Substitutions in a minibinder against a bS18 alanine N-acetyltransferase

The starting design was a 91-residue helical minibinder, modelled with its first and fourth helices against [ribosomal protein bS18]-alanine N-acetyltransferase from Chloroflexota.

Target sequence: MSMEIRRMTLEDLPAVIELDKLSFSLPWPERSFRFELTDNPASRCWVAEMDGRIVGMLVAWMLVDEAHIATLATHPDHRRQGIARKLLEHALRYMSREGAISSFLEVRESNAAAREMYRKFGYEETGRRKRYYKDTGEDAILMTLNGLDRYNT

Starting design: MNIIKFLYNKTQRFHELKVEYEKTGKEEILEEMQKTAEEFIEAYKKEVGDSEAEMTEALEELAEEAKKSAEGREKLLKLMKQAQFDLGRSL

Co-folded model of the target and the binder:
Amino acid sequence: MSMEIRRMTLEDLPAVIELDKLSFSLPWPERSFRFELTDNPASRCWVAEMDGRIVGMLVAWMLVDEAHIATLATHPDHRRQGIARKLLEHALRYMSREGAISSFLEVRESNAAAREMYRKFGYEETGRRKRYYKDTGEDAILMTLNGLDRYNT
Amino acid sequence: MNIIKFLYNKTQRFHELKVEYEKTGKEEILEEMQKTAEEFIEAYKKEVGDSEAEMTEALEELAEEAKKSAEGREKLLKLMKQAQFDLGRSL
């Protein structure tokens, strides 16, 4: 498997938008991804590319010393190849070098697979935001990873 | 300048000033921190209006505490980051 993780560009947007639609019930509109790439100074965006195709993406927000994972998706045809974990590791190493000491994210209460993946990565469940997801009224579980300086290498 | 960029710059500036004040104790740095926080809060409040009144009130309360203690300054920085994050997510 020949896979490259690299910064997302505007040219990636059609593929990223399609990936997001395949992955989530509330996909981001194109304008939101465009905003992240052109107008949000906190934004750090990556794609995983394999054989010329976008197979994963991650958007994060870096605020002083906190890295928030805003979205992370892997193409359905490439799941169980560790793409999401590689994207997350790459992003956290990058942002740790920029000074991040902790990371936060929200995940659907019902998404046991994602919660387990983040837990295995080292995130802990630290809170809950009631009725966070507007499509179902489902709560979000807040997960936190501390000690990101361990990724400074 | 968009609102997210403005708030981002104020948050980064507040952090830089906080670090410098901890090193030097110079009151002009504390005064600049206060001004930076006020500019953040004013811009945030104008953008969100009454829809985020609880956050705005919390920011204003912590701005007063930040004048008094290092703990207040740390708590204010934390809340500024949260406010900015929440706003960015809603856009």

At the binder's N-terminal end, N2 hydrogen-bonded to the backbone of target D39, and helix 1 ran past target F35, P41, A42, L63 and V64. Helix 4 lay across the strand residues W61, L63 and H68, with binder K81 forming salt bridges to target D65 and E66, and binder D86 to target R129. All structures and changes in binding described here were computed, not measured.

Round 1. F85Q replaced a binder ring in helix 4 that rested on target W61, L63 and H68. The variant was a poorer predicted binder than the start. It could not be placed reliably on the target, and a polar amide probably covered this largely nonpolar patch less well.

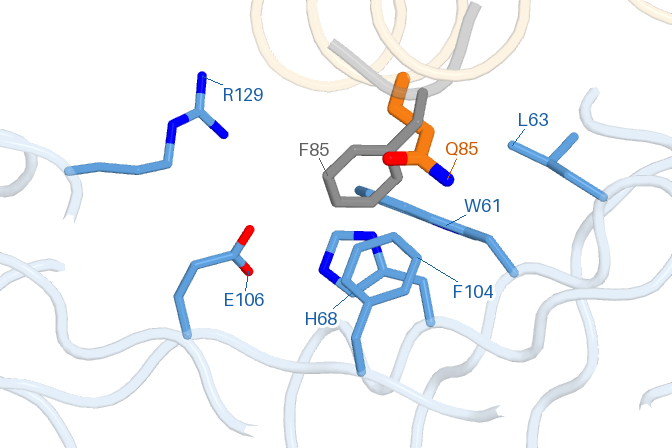
F85Q near target W61, L63 and H68, with the old side chain in gray, the new one in orange and target residues in blue. Only one of the repeated predictions is pictured each time, with dashes for its possible hydrogen bonds; a bond that most other predictions lack is treated as absent in the text.

Round 2. F85D put a short, acidic side chain in place of the same ring. The calculation strongly disfavored it, and no dependable binding arrangement emerged. Aspartate presumably lost the ring's packing while bringing a negative charge near target E106.

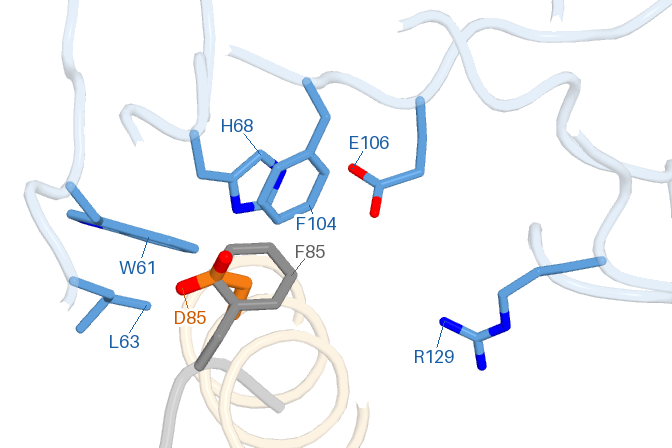
F85D with target W61, L63, H68 and E106.

Round 3. F85L offered target W61, L63 and H68 an aliphatic side chain instead of the ring. Predicted binding was essentially unchanged, and the start remained the current lead. Leucine reached the same residues, although binder Q84 lost its contact with target L63 and binder R89 its packing against target Y132. Nonpolar bulk apparently sufficed in this background.

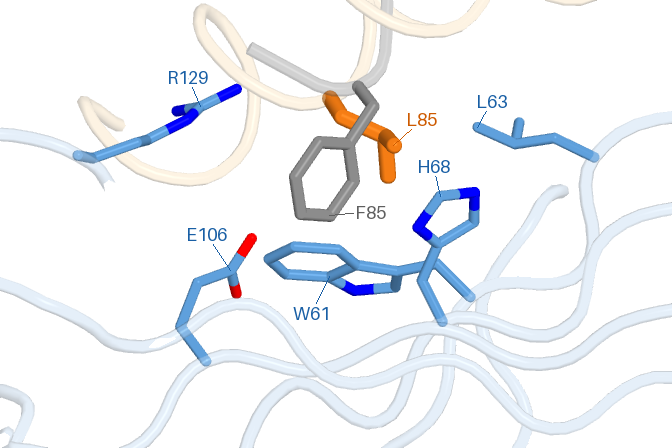
F85L with target W61, L63 and H68.

Round 4. E60K and R89Q were made together. Binder E60, in helix 3, had no persistent target contact, while R89, in helix 4, lay against target W61 and Y132 and hydrogen-bonded to the latter. The pair gave a much better predicted binder and became the current lead. K60 stayed off the interface, Q89 and F85 both met target A70, and binder I4 reached target W61. The shorter glutamine may have let the helices settle more closely, but neither substitution was tested alone.

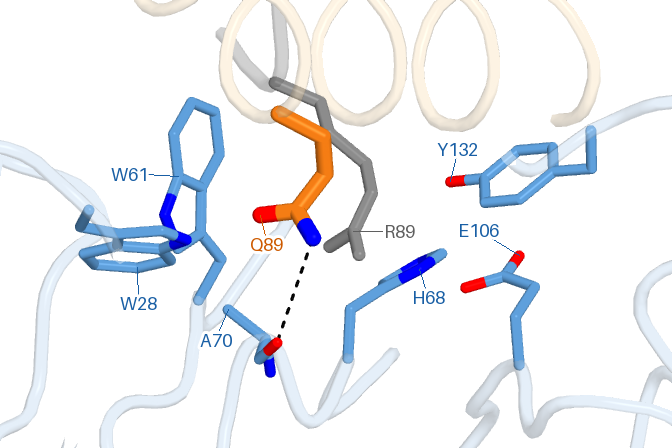
R89Q with target W61, A70 and Y132.

Round 5. Y8E and L91M changed a helix 1 ring that covered target P41, A42 and L63, and the terminal leucine, which only grazed target S32. This combination was heavily disfavored by the calculation, and its position on the target was uncertain. Putting a charge on that nonpolar patch was the likelier cause, though L91M may have contributed.

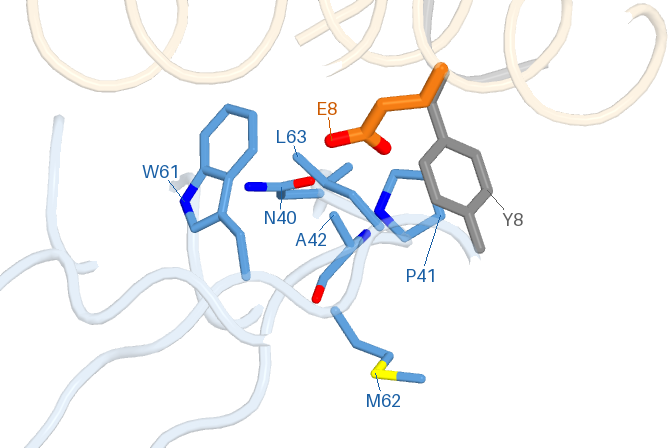
Y8E, overlaid on the earlier design's pose, with target P41, A42 and L63.

Round 6. G88V added a branched side chain in helix 4, where glycine had just brushed target W61. The result was a poorer predicted binder. Valine packed against W61, as did binder Q89, which also hydrogen-bonded to target Y132, and binder D86 no longer sat close to the like-charged target E106. However, the I4 contact with target W61 and the F85 contact with target A70 disappeared, suggesting that the added bulk displaced the binder.

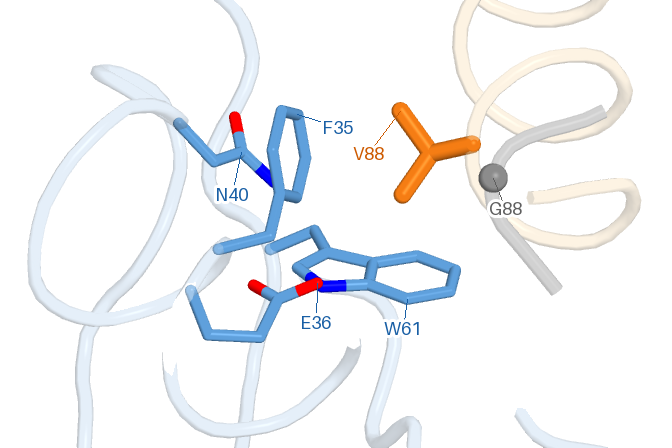
G88V with target F35 and W61.

Round 7. F85R exchanged the ring, now resting on target W61, H68 and A70, for a long cationic side chain. The calculation disfavored it. Arginine lay along target W61, L63 and H68 and formed a salt bridge with target E66, but binder K78 lost its own bridge to E66. Binder I4 also left target W61, and Q89 shifted from target A70 to W61. The new ion pair seemed merely to replace an existing one, at a cost in packing.

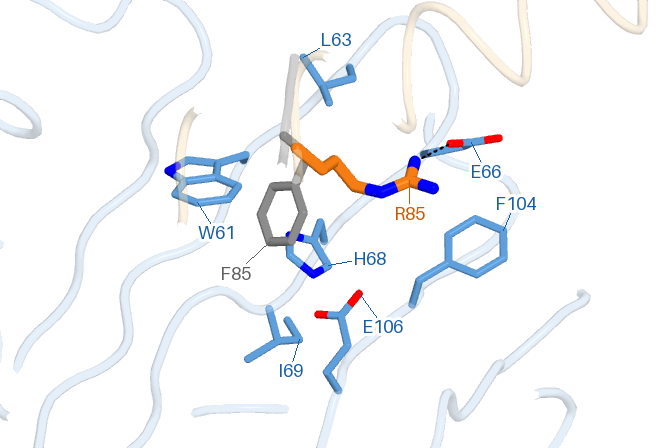
F85R with target W61, L63, E66 and H68.

Round 8. F14Y added a hydroxyl to a helix 1 residue that had no lasting contact with the target. The variant was a better predicted binder and took over as the current lead. Y14 made no steady contact either, so the interface did not explain the gain.

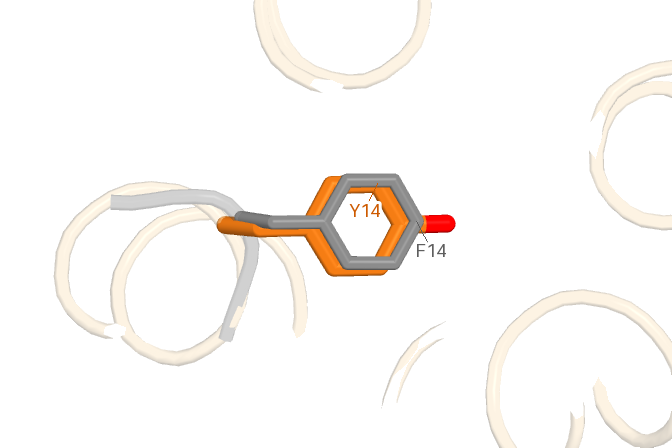
F14Y, with no target residue close enough to be drawn.

Round 9. I4Q and F85Y altered both helices at the interface: I4 had packed against target F35 and W61, and F85 against W61, H68 and A70. Together they made a much poorer predicted binder, with no trustworthy placement. Losing a hydrophobic side chain beside the target's aromatic rings was a plausible cause, but this round could not separate the substitutions.

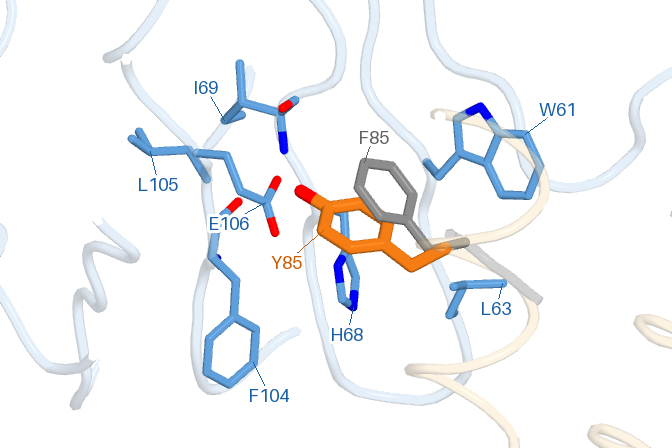
F85Y, overlaid on the earlier design's pose, with target W61, L63 and H68.

Round 10. F85L was tried again, this time in the current lead, where the ring touched target W61, H68 and A70. It was strongly disfavored by the calculation. Leucine contacted W61, L63 and H68 but missed A70. Binder Q12 gained packing on target V64 and Q89 on target W61, while I4, K78 and Q84 lost contacts with target W61, E66 and L63, respectively. The lead's arrangement apparently depended on a ring here in a way the starting design's had not.

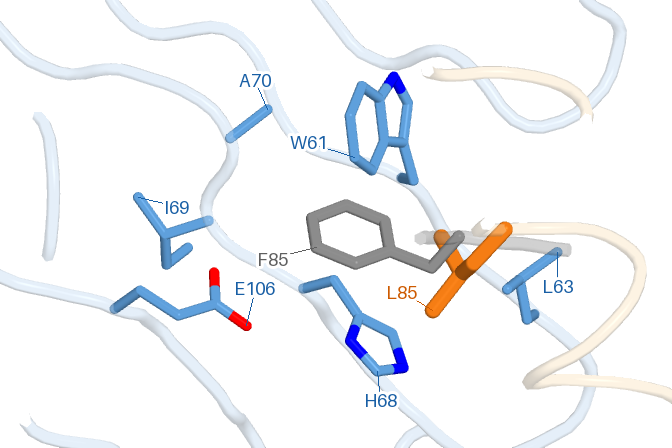
F85L with target W61, L63, H68 and A70.

Round 11. N2Y, K5Y and Q89V replaced the binder residues that hydrogen-bonded to the target D39 backbone, lay against target P41 and touched target A70, respectively. A far poorer predicted binder resulted, and the model could not settle on how it sat. Crowding by the tyrosines or valine's weak preference for helices could have been responsible, but no single cause was isolated.

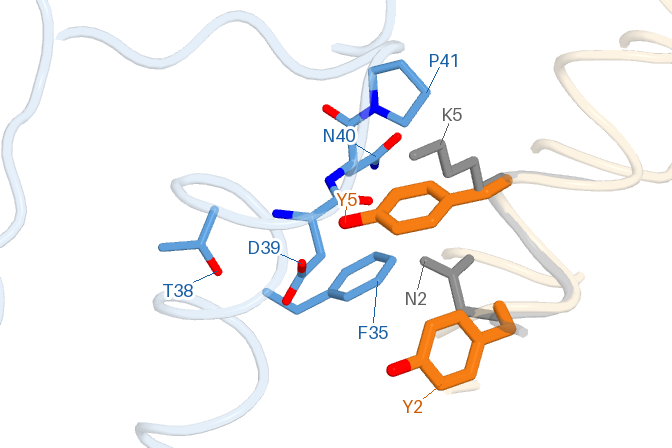
N2Y and K5Y, overlaid on the earlier design's pose, with target F35, D39 and P41.

Round 12. Q89E turned the amide beside target A70 into a carboxylate of similar size. The calculation disfavored it by a wide margin and gave no reliable complex. With shape nearly conserved, charge was the probable problem, since alanine offered nothing to offset it.

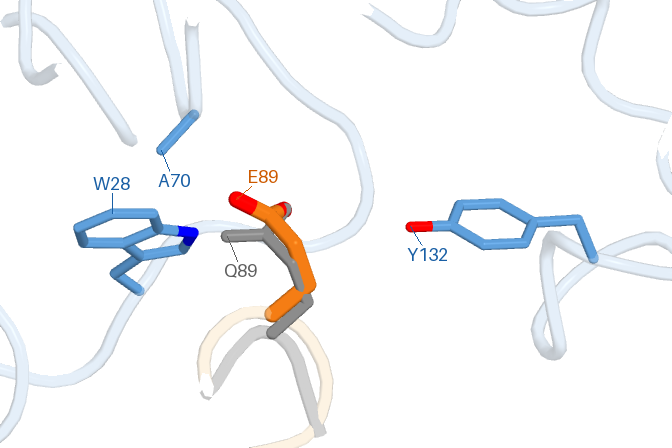
Q89E, overlaid on the earlier design's pose, with target W28, A70 and Y132.

Round 13. Q12K changed a helix 1 residue that by now only skimmed target V64. It was favored by the calculation and became the current lead. Lysine's contact with V64 was just as marginal. A distant attraction to target D65 and E66 was conceivable, but no new contact accounted for the result.

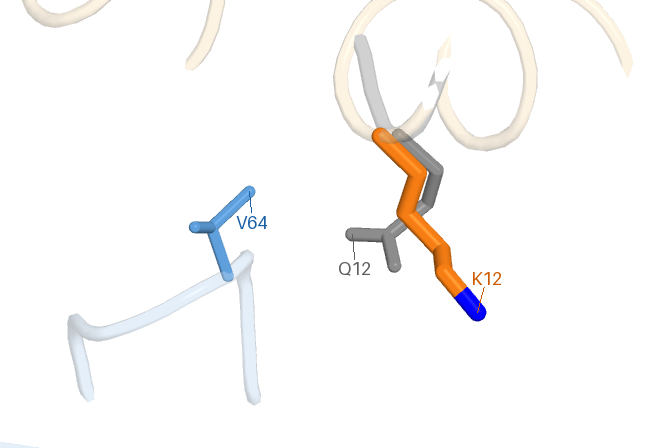
Q12K with target V64.

Round 14. Y21F removed a hydroxyl from a helix 1 residue with no regular target contact. The variant was a much poorer predicted binder and could not be positioned with confidence. Target contacts offered no explanation, although the hydroxyl may have supported the binder's own fold.

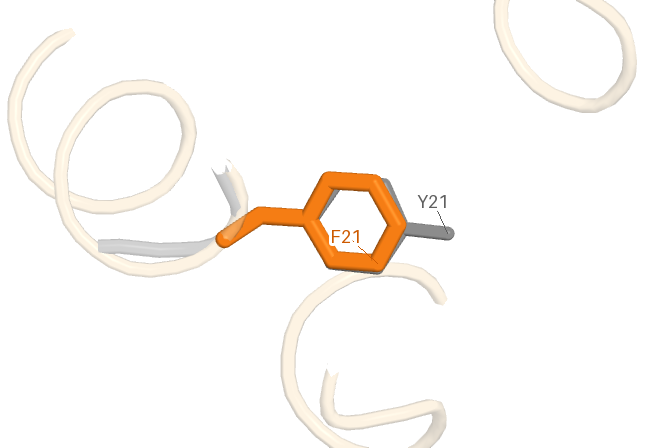
Y21F, overlaid on the earlier design's pose, with no target residue close enough to be drawn.

Round 15. G88K placed a long, charged side chain where glycine lightly touched target W61. The calculation weighed heavily against it. Lysine packed against target F35 and W61 and formed a salt bridge with target E36, while binder K78 lost its bridge to target E66. As with valine, new contacts brought no predicted benefit, suggesting that the site left little room for a side chain.

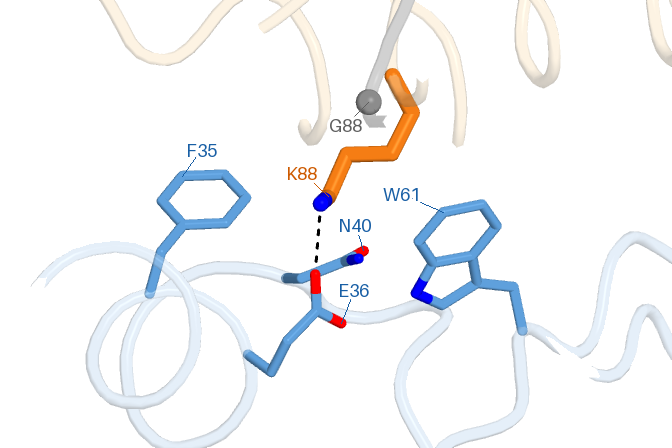
G88K with target F35, E36 and W61.

Round 16. K5E, I29P and F85Y were combined. Binder K5 had rested on target P41, I29 in helix 2 had no stable target contact, and F85 had covered target W61, H68 and A70. The variant was a better predicted binder and became the current lead. E5 and Y85 kept their predecessors' contacts and P29 gained none, so the benefit could not be assigned. Tyrosine's acceptance here did point to I4Q as the likelier liability in round 9.

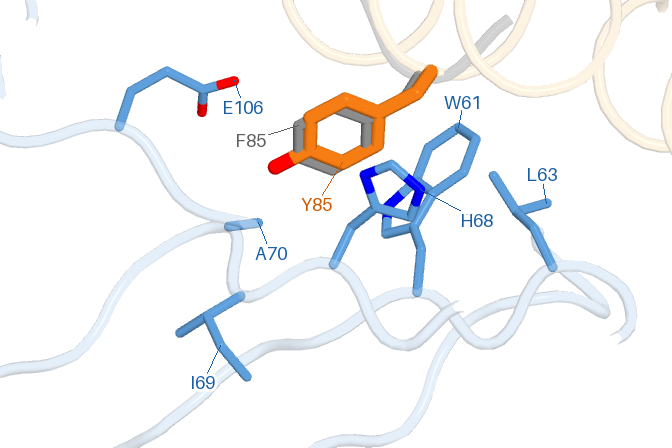
F85Y with target W61, H68 and A70.

The best design overall was that of round 16, carrying K5E, Q12K, F14Y, I29P, E60K, F85Y and R89Q. It was a far better predicted binder than the start, and its interface was modelled with confidence.

Final design: MNIIEFLYNKTKRYHELKVEYEKTGKEEPLEEMQKTAEEFIEAYKKEVGDSEAEMTEALKELAEEAKKSAEGREKLLKLMKQAQYDLGQSL

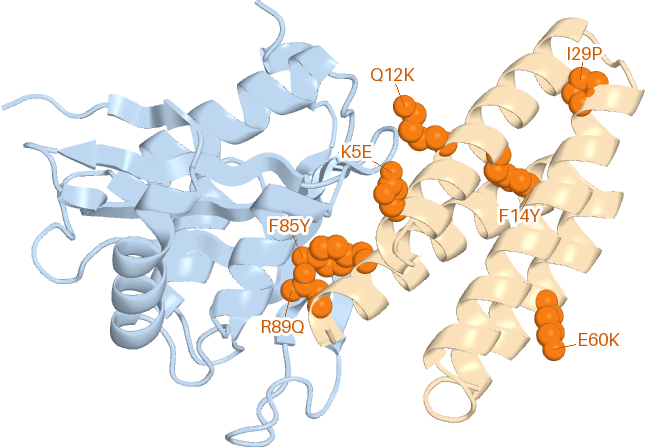
The final complex, with the target in pale blue, the binder in pale orange and side chains that differ from the start as orange spheres.

For this target, the predictions favored an aromatic ring at binder position 85 over target W61, H68 and A70, glycine at 88, and neutral glutamine at 89. On evidence from combined substitutions, they also favored keeping hydrophobic I4 against target F35 and W61, and the Y8 ring against target P41, A42 and L63. Around this core, the final design paired K78 and K81 with the target's acidic D65–E66 edge and D86 with target R129, though these positions were never varied. Away from the interface, tyrosine was preferred to phenylalanine at 14 and 21. The calculation disfavored glutamine or charged residues at 85, leucine there in the improved design, added bulk at 88 and a negative charge at 89, and it did not reward new salt bridges that came at the expense of existing contacts.